# Nanobody variants against an HdeA/HdeB family protein

The target, an HdeA/HdeB family protein: MRAIILALTMAMTTSSAMADETDDSHRLAVSGRDDYWNCLAREFPRESNKGLSERDFGALIAGACPSERQNFRVALVDFLGLQFPNNEAGANMTTANNAIALAQKDIVTAFARRRAAAK

The starting nanobody, numbered sequentially: QVQLQESGGGLVQAGGSLRLSCAASGFTVSTYSIGWYRQAPGKEREFVAWIYRDGTTNYADSVKGRFTISRDNAKNTVYLQMNSLKPEDTAVYYCARMYNDGGGLRLYWGQGTQVTVSS

The two are predicted to dock like this:
């Protein structure tokens, strides 16, 4: 989540008209992040019946919540495009895909820690 | 007010081609990203194709190489060119854009256009 948090916090100052558009896109990116995270988090109790390894849970998470994943990607790319209008084509997509990967890693790490603590 | 109007659906033989159009009003397609989702009977809506504001695109694995999303800024319209159609592509196709309703991320949908691929 660190890259997502940094990107979202960098949207601090704009003119009034640009602020409205950027503020809307920032809200969409935050909402998309939260929706994706909440959807991934629903896999915890469902998939933590003590039968999944960390690796198998990671594979599940990578494929989970495909609509929320795409929605978050779109919202983040749109926000980054407004915040960084001079980035090369595709750079914002790379940043967004890295943020998605970090969200997946965070939920898998939380899963592994909870399972270790339960032993 | 944001509106999306899909058109171009119909009945086509397997292996055929079809071009869907999404006419947008209430916003400029070049300043927001727009995409296509589809819903087959009894299934959840699934992501198909998306074009971002910087012109970058991404596609669901099931349609890569066969479908192409594009936009015409002068007509404020997004297109989905569908080639090599398969019976599995049969669905209602929806044009979509994101918005935040104050409490979370939502998608604006058009009414949808039916695509039916006969074998």
């Amino acid at each position: 989540m660190r890259a997502i948090i940094l990107a979202l916090t960098m949207a601090m100052t704009t003119s009034s008209a640009m602020a409205d558009e950027t503020d809307d896109s920032h809200r969409l990116a935050v909402s998309g992040r939260d929706d994706y995270w909440n959807c991934l988090a629903r896999e915890f109790p469902r998939e933590s019946n003590k039968g999944l390894s960390e690796r198998d849970f990671g594979a599940l998470i990578a494929g989970a919540c495909p609509s929320e994943r795409q929605n978050f990607r779109v919202a983040l790319v749109d926000f980054l495009g407004l915040q960084f209008p001079n980035n090369e084509a595709g750079a914002n997509m790379t940043t967004a895909n890295n943020a998605i990967a970090l969200a997946q890693k965070d939920i898998v790490t939380a899963f592994a820690r909870r399972r270790a603590a339960a032993k | 007010q944001v509106q999306l109007q899909e058109s171009g659906g119909g009945l086509v033989q397997a292996g055929g081609s079809l071009r869907l159009s999404c006419a947008a009003s209430g916003f400029t397609v070049s300043t927001y990203s727009i995409g296509w989702y589809r819903q087959a009977p009894g299934k959840e809506r699934e992501f198909v194709a998306w074009i971002y504001r910087d012109g970058t695109t991404n596609y669901a694995d099931s349609v890569k190489g066969r479908f192409t999303i594009s936009r015409d800024n002068a007509k404020n319209t997004v297109y989905l060119q569908m080639n090599s159609l398969k019976p599995e592509d049969t669905a209602v196709y929806y044009c979509a854009r994101m918005y935040n309703d104050g409490g979370g991320l939502r998608l604006y949908w058009g009414q949808g256009t039916q695509v039916t691929v006969s074998s």

All structures and effects on binding were computed with a model rather than measured.

1. With p.Ser33Met in CDR1, the nanobody was predicted to bind worse than the starting design. Ser33 had hydrogen-bonded to the target's Asp78. The model could not place the variant reliably, so the loss of that hydroxyl is only a plausible cause.

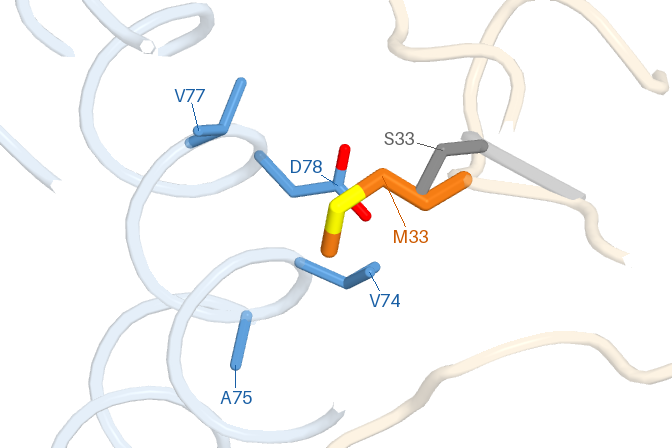
The p.Ser33Met variant overlaid on the earlier pose, with the old side chain gray, the new one orange, and target residues including Val74 and Asp78 blue. Only one of the repeated predictions is pictured each time, with dashes for its possible hydrogen bonds; the description keeps to bonds found in a majority of the models.

2. The CDR3 edit p.Asn100Glu also ranked worse than the start. Asn100 had rested against the target's Leu28, and no dependable pose emerged with glutamate. A longer, charged side chain may be a poor neighbour for that leucine.

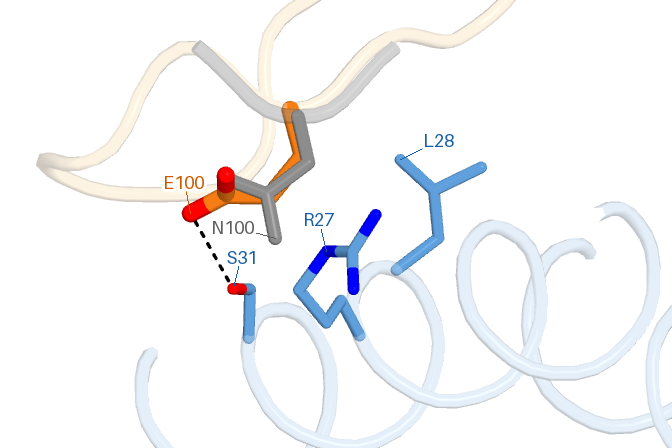
The p.Asn100Glu edit beside target Arg27, Leu28 and Ser31.

3. Also in CDR3, p.Gly104Arg was predicted to bind far better and became the best design so far. Glycine had only grazed the target's Ser31, whereas arginine formed a salt bridge with its Asp35, a likely source of the gain. The binder's Asn100 also gained packing and a hydrogen bond with target Asp24, and the backbone of binder Arg45 bonded to target Ser67.

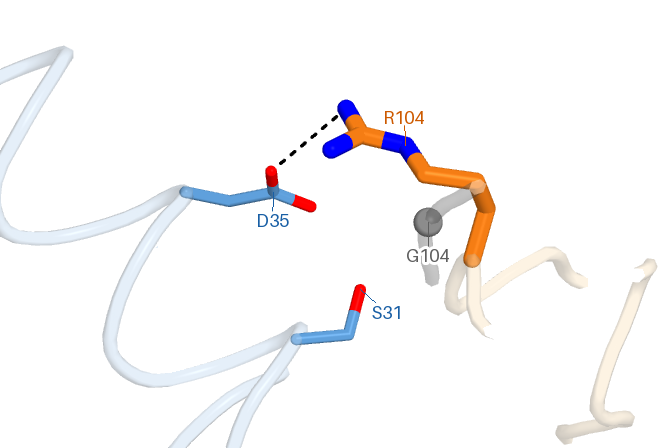
The p.Gly104Arg edit with target Ser31 and Asp35.

4. The calculation disfavored p.Asp54Ile in CDR2 relative to the Arg104 design. Aspartate had brushed target Ala89 and Gly90, and isoleucine merely brushed target Gly81. The cost may have arisen elsewhere: although binder Tyr37 gained packing against target Gln70, binder Tyr52 and Asn58 lost their hydrogen bonds to it, and binder Arg45 lost its bond to target Ser67.

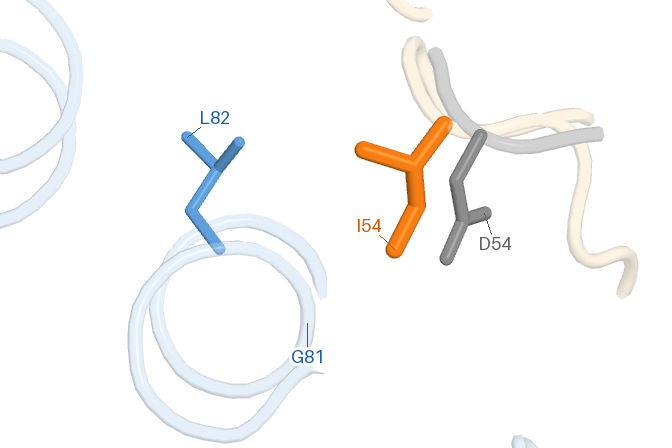
The p.Asp54Ile edit near target Gly81 and Leu82, with the old binder overlaid on the new pose.

5. The CDR3 edit p.Met98Ile ranked better and joined Arg104 in the best design so far. Methionine had packed against the target's Asn71, Val74 and Ala75. Isoleucine kept the valine and alanine but exchanged Asn71 for target Leu28, suggesting that its compact, branched shape suited this nonpolar patch.

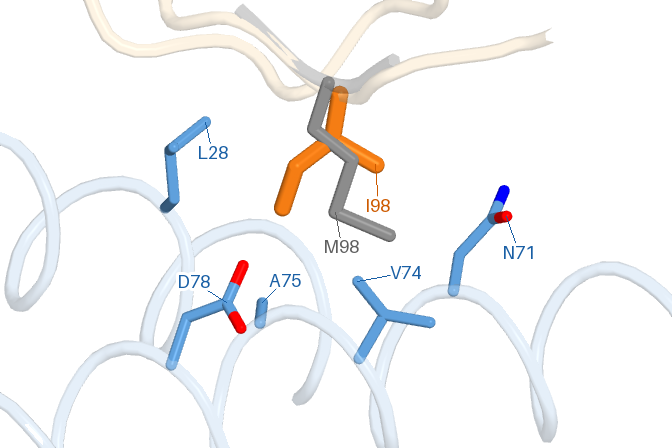
The p.Met98Ile edit among target Leu28, Asn71, Val74 and Ala75.

6. By the model, p.Tyr52Leu in CDR2 made the nanobody far less likely to bind. Tyrosine had hydrogen-bonded to target Gln70 while lying against target Val74, Val77 and Met93. Leucine retained only the valines, presumably for lack of reach and a hydroxyl. New packing between binder Trp50 and target Gln70 did not compensate.

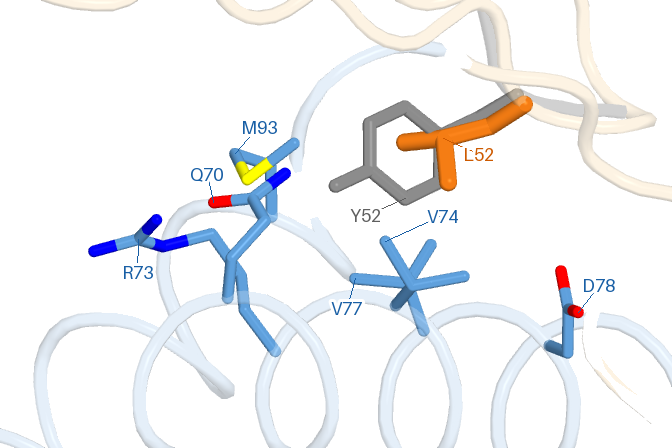
The p.Tyr52Leu edit with target Gln70, Val74, Val77 and Met93.

7. At the same position, p.Tyr52Lys ranked far worse than the best design so far. Its pose was too uncertain to interpret, but a flexible, charged chain would probably be a poor substitute for an aromatic ring against the target's valines and methionine.

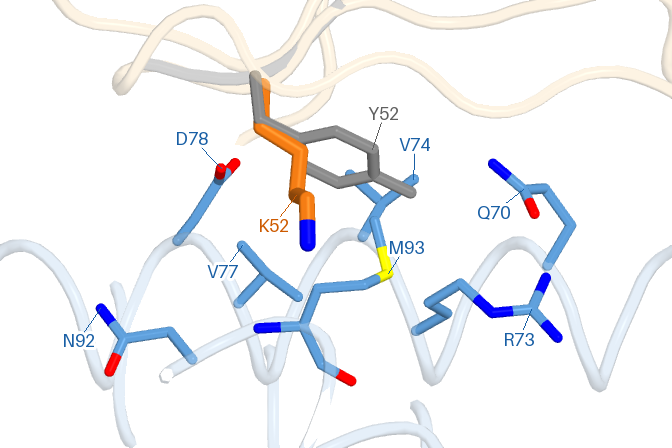
The p.Tyr52Lys variant overlaid on the earlier pose, near target Gln70, Val74, Val77 and Met93.

8. The variant carrying p.Asn100Ser was predicted to bind worse. Serine still touched the target's Leu28 but lost the packing and hydrogen bond that asparagine had made with target Asp24. Together with the glutamate result, this suggested a preference for a neutral polar side chain of intermediate length.

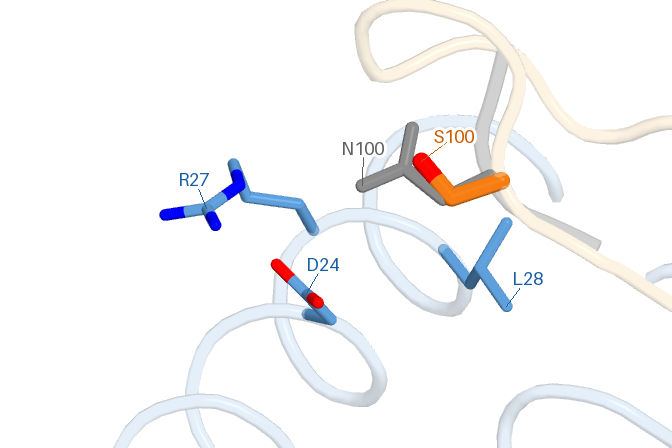
The p.Asn100Ser edit beside target Asp24, Arg27 and Leu28.

9. The calculation strongly disfavored p.Asn58Asp in CDR2. Aspartate kept the contact with target Met93 but traded a hydrogen bond to target Gln70 for a salt bridge with target Arg73, while binder Arg53 gained packing against target Asp78. The new charge pair may not have repaid the cost of losing the amide's hydrogen bond and drawing a carboxylate out of water.

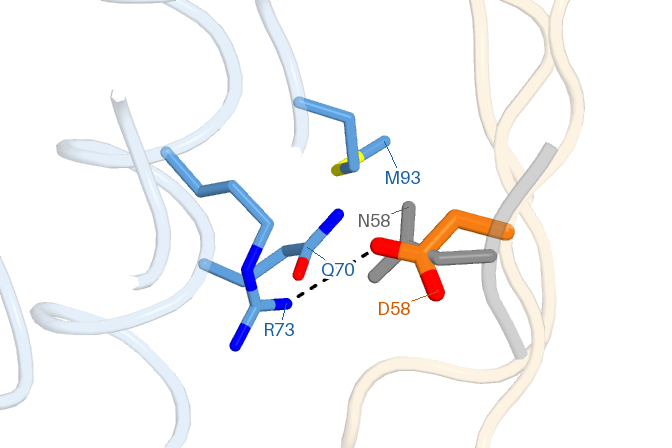
The p.Asn58Asp edit with target Gln70, Arg73 and Met93.

10. Back in CDR1, p.Ser33Ile ranked far worse. Isoleucine cannot reproduce serine's side-chain hydrogen bond to target Asp78, and the model found no trustworthy arrangement for the complex. As with methionine, added bulk, the missing hydroxyl or both could have been responsible.

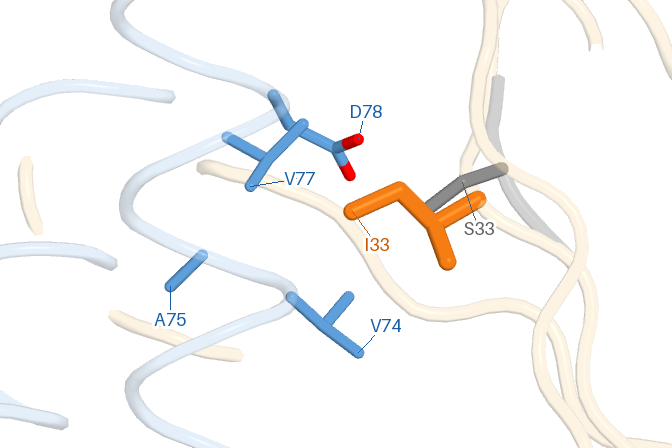
The p.Ser33Ile variant overlaid on the earlier pose, near target Val74, Ala75 and Asp78.

11. With p.Leu105Tyr in CDR3, binding was less likely, by the model. Leucine had packed against target Leu28 and Asn71, with its backbone hydrogen-bonded to target Ser31. Tyrosine kept only Asn71, and binder Ile98 lost contact with target Ala75. The large ring may have disturbed how the loop sat.

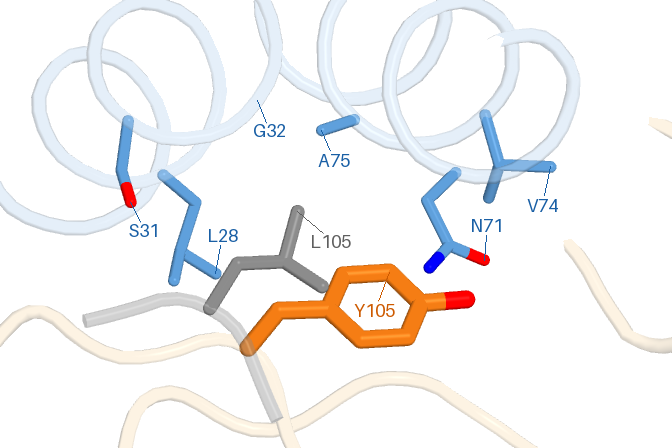
The p.Leu105Tyr edit among target Leu28, Ser31, Asn71 and Ala75.

12. The edit p.Leu105Ile was predicted to bind worse as well. Isoleucine preserved the packing against target Leu28 and Asn71, but the backbone bond to target Ser31 passed to binder Gly103, and binder Asn100 lost its hydrogen bond to target Asp24. Branching closer to the backbone perhaps shifted the loop.

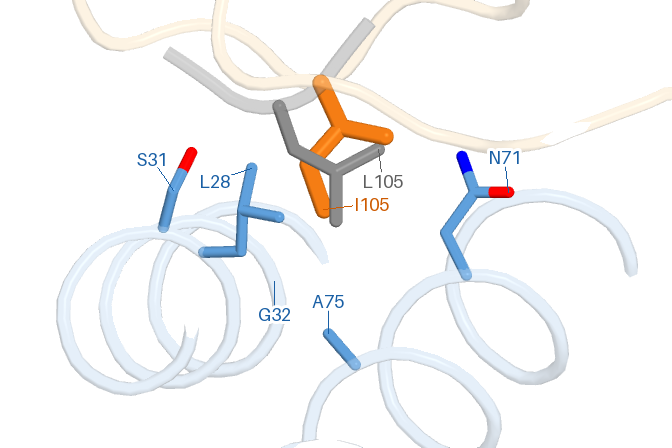
The p.Leu105Ile edit with target Leu28, Ser31 and Asn71.

13. In CDR2, p.Asp54Tyr ranked worse. In the best design so far, Asp54 hydrogen-bonded to the backbone of target Gly90. Tyrosine instead lay against target Gly81 and bonded to the backbone of target Leu82. These contacts did not explain the drop, though the isoleucine result also hinted that a small polar residue fitted better.

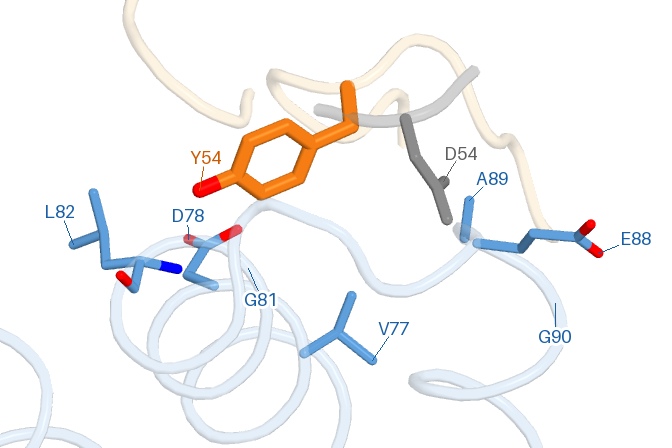
The p.Asp54Tyr edit near target Gly81, Leu82 and Gly90.

14. The calculation disfavored p.Tyr52Trp. Tryptophan kept tyrosine's packing partners, added target Arg73 and Asp78, and bonded to the backbone of target Val74. However, the hydrogen bond to target Gln70 disappeared, and binder Asn58 lost its contact with target Met93. Broader coverage apparently could not replace tyrosine's particular fit.

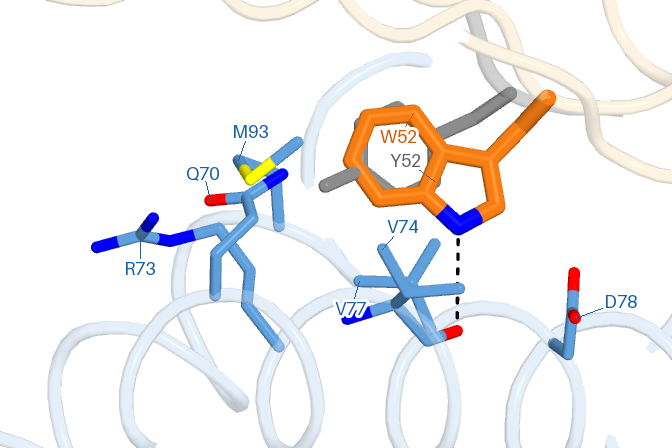
The p.Tyr52Trp edit among target Gln70, Arg73, Val74, Asp78 and Met93.

15. The CDR1 edit p.Tyr32Phe ranked about the same and was not carried forward. Either ring only skimmed the target's Glu21, so the hydroxyl seemed to contribute little in this design.

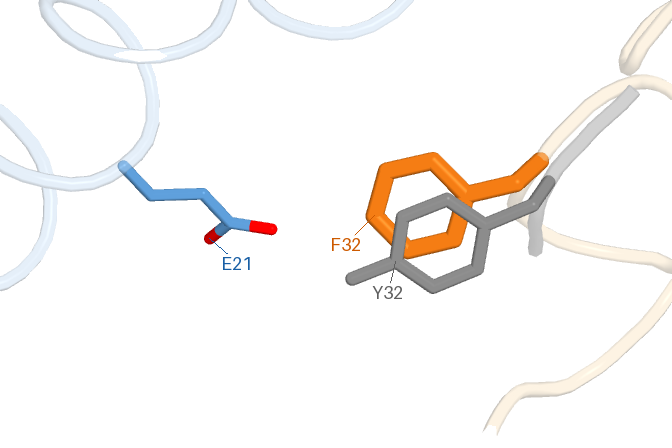
The p.Tyr32Phe edit beside target Glu21.

16. Predicted binding was worse with p.Asn58Ser. Serine maintained the hydrogen bond to target Gln70 but no longer touched target Met93. Aspartate had done the reverse, so asparagine's advantage probably lay in providing both.

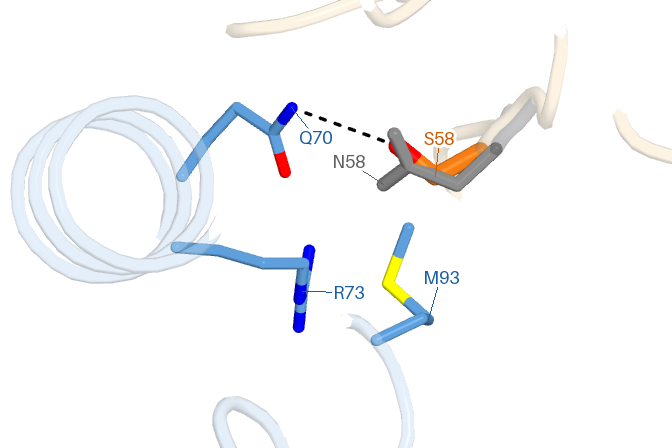
The p.Asn58Ser edit with target Gln70, Arg73 and Met93.

17. By the model, the p.Leu105Asp variant was far less likely to bind. No reliable pose showed what became of leucine's contacts with target Leu28, Ser31 and Asn71. A negative charge may have been unwelcome near the target's nonpolar Leu28 and acidic Asp35.

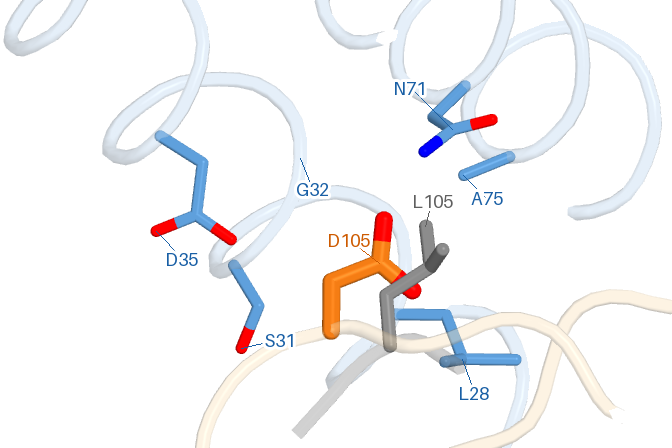
The p.Leu105Asp edit near target Leu28, Ser31, Asp35 and Asn71.

18. The calculation favored p.Leu105Asn, and the edit was kept. In place of leucine's contacts, asparagine packed against target Leu28 and Ser31, hydrogen-bonded to the Leu28 backbone, and used its own backbone to bond to target Asp35. Its small, neutral amide can donate a hydrogen bond, which may explain the contrast with aspartate. Elsewhere, binder Thr31 and Tyr52 gained packing against target Glu21 and Arg73, respectively, and binder Tyr32 bonded to target Asp24. Binder Tyr37 lost its bond to target Asn71, and binder Ile98 lost its packing against target Val74 and Ala75.

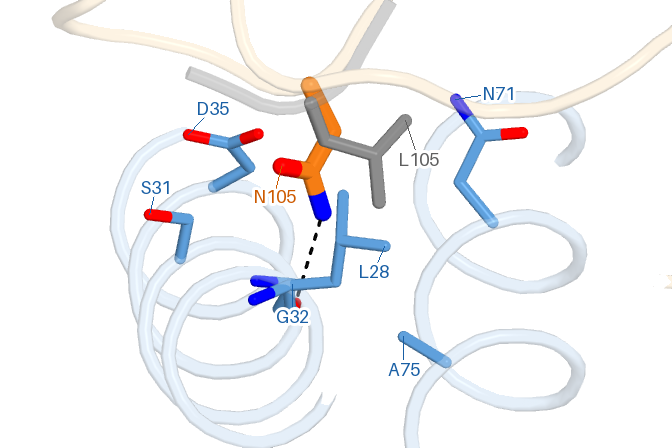
The p.Leu105Asn edit with target Leu28, Ser31, Asp35 and Asn71.

The best design overall combined p.Met98Ile, p.Gly104Arg and p.Leu105Asn, and was predicted to bind far better than the start: QVQLQESGGGLVQAGGSLRLSCAASGFTVSTYSIGWYRQAPGKEREFVAWIYRDGTTNYADSVKGRFTISRDNAKNTVYLQMNSLKPEDTAVYYCARIYNDGGRNRLYWGQGTQVTVSS

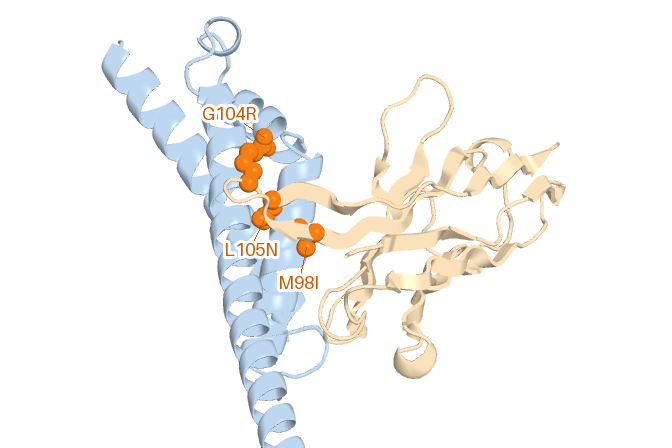
The final complex, with the target pale blue, the binder pale orange and the side chains that differ from the start as orange spheres.

Against this target, the predictions favored a CDR3 that paired compact nonpolar packing with well-placed polar groups. That meant isoleucine at binder position 98 against target Leu28, neutral amides at 100 and 105 near target Ser31, and arginine at 104 facing acidic residues. In the final model, that arginine packed against target Asp35 and formed its salt bridge with target Glu68.

In the other loops, the predictions favored a small hydroxyl at binder position 33 for target Asp78, and tyrosine at 52 to cover target Val74, Val77 and Met93 while bonding to Gln70. Binder Asp54 and Asn58 also outranked their replacements, although Asn58 was not among the final contacts. The changes to avoid, by the model, were larger hydrophobic or aromatic residues at binder positions 33 and 54, negative charges at 58, 100 and 105, shortening to serine at 58 or 100, tyrosine or isoleucine at 105, and leucine, lysine or tryptophan at 52.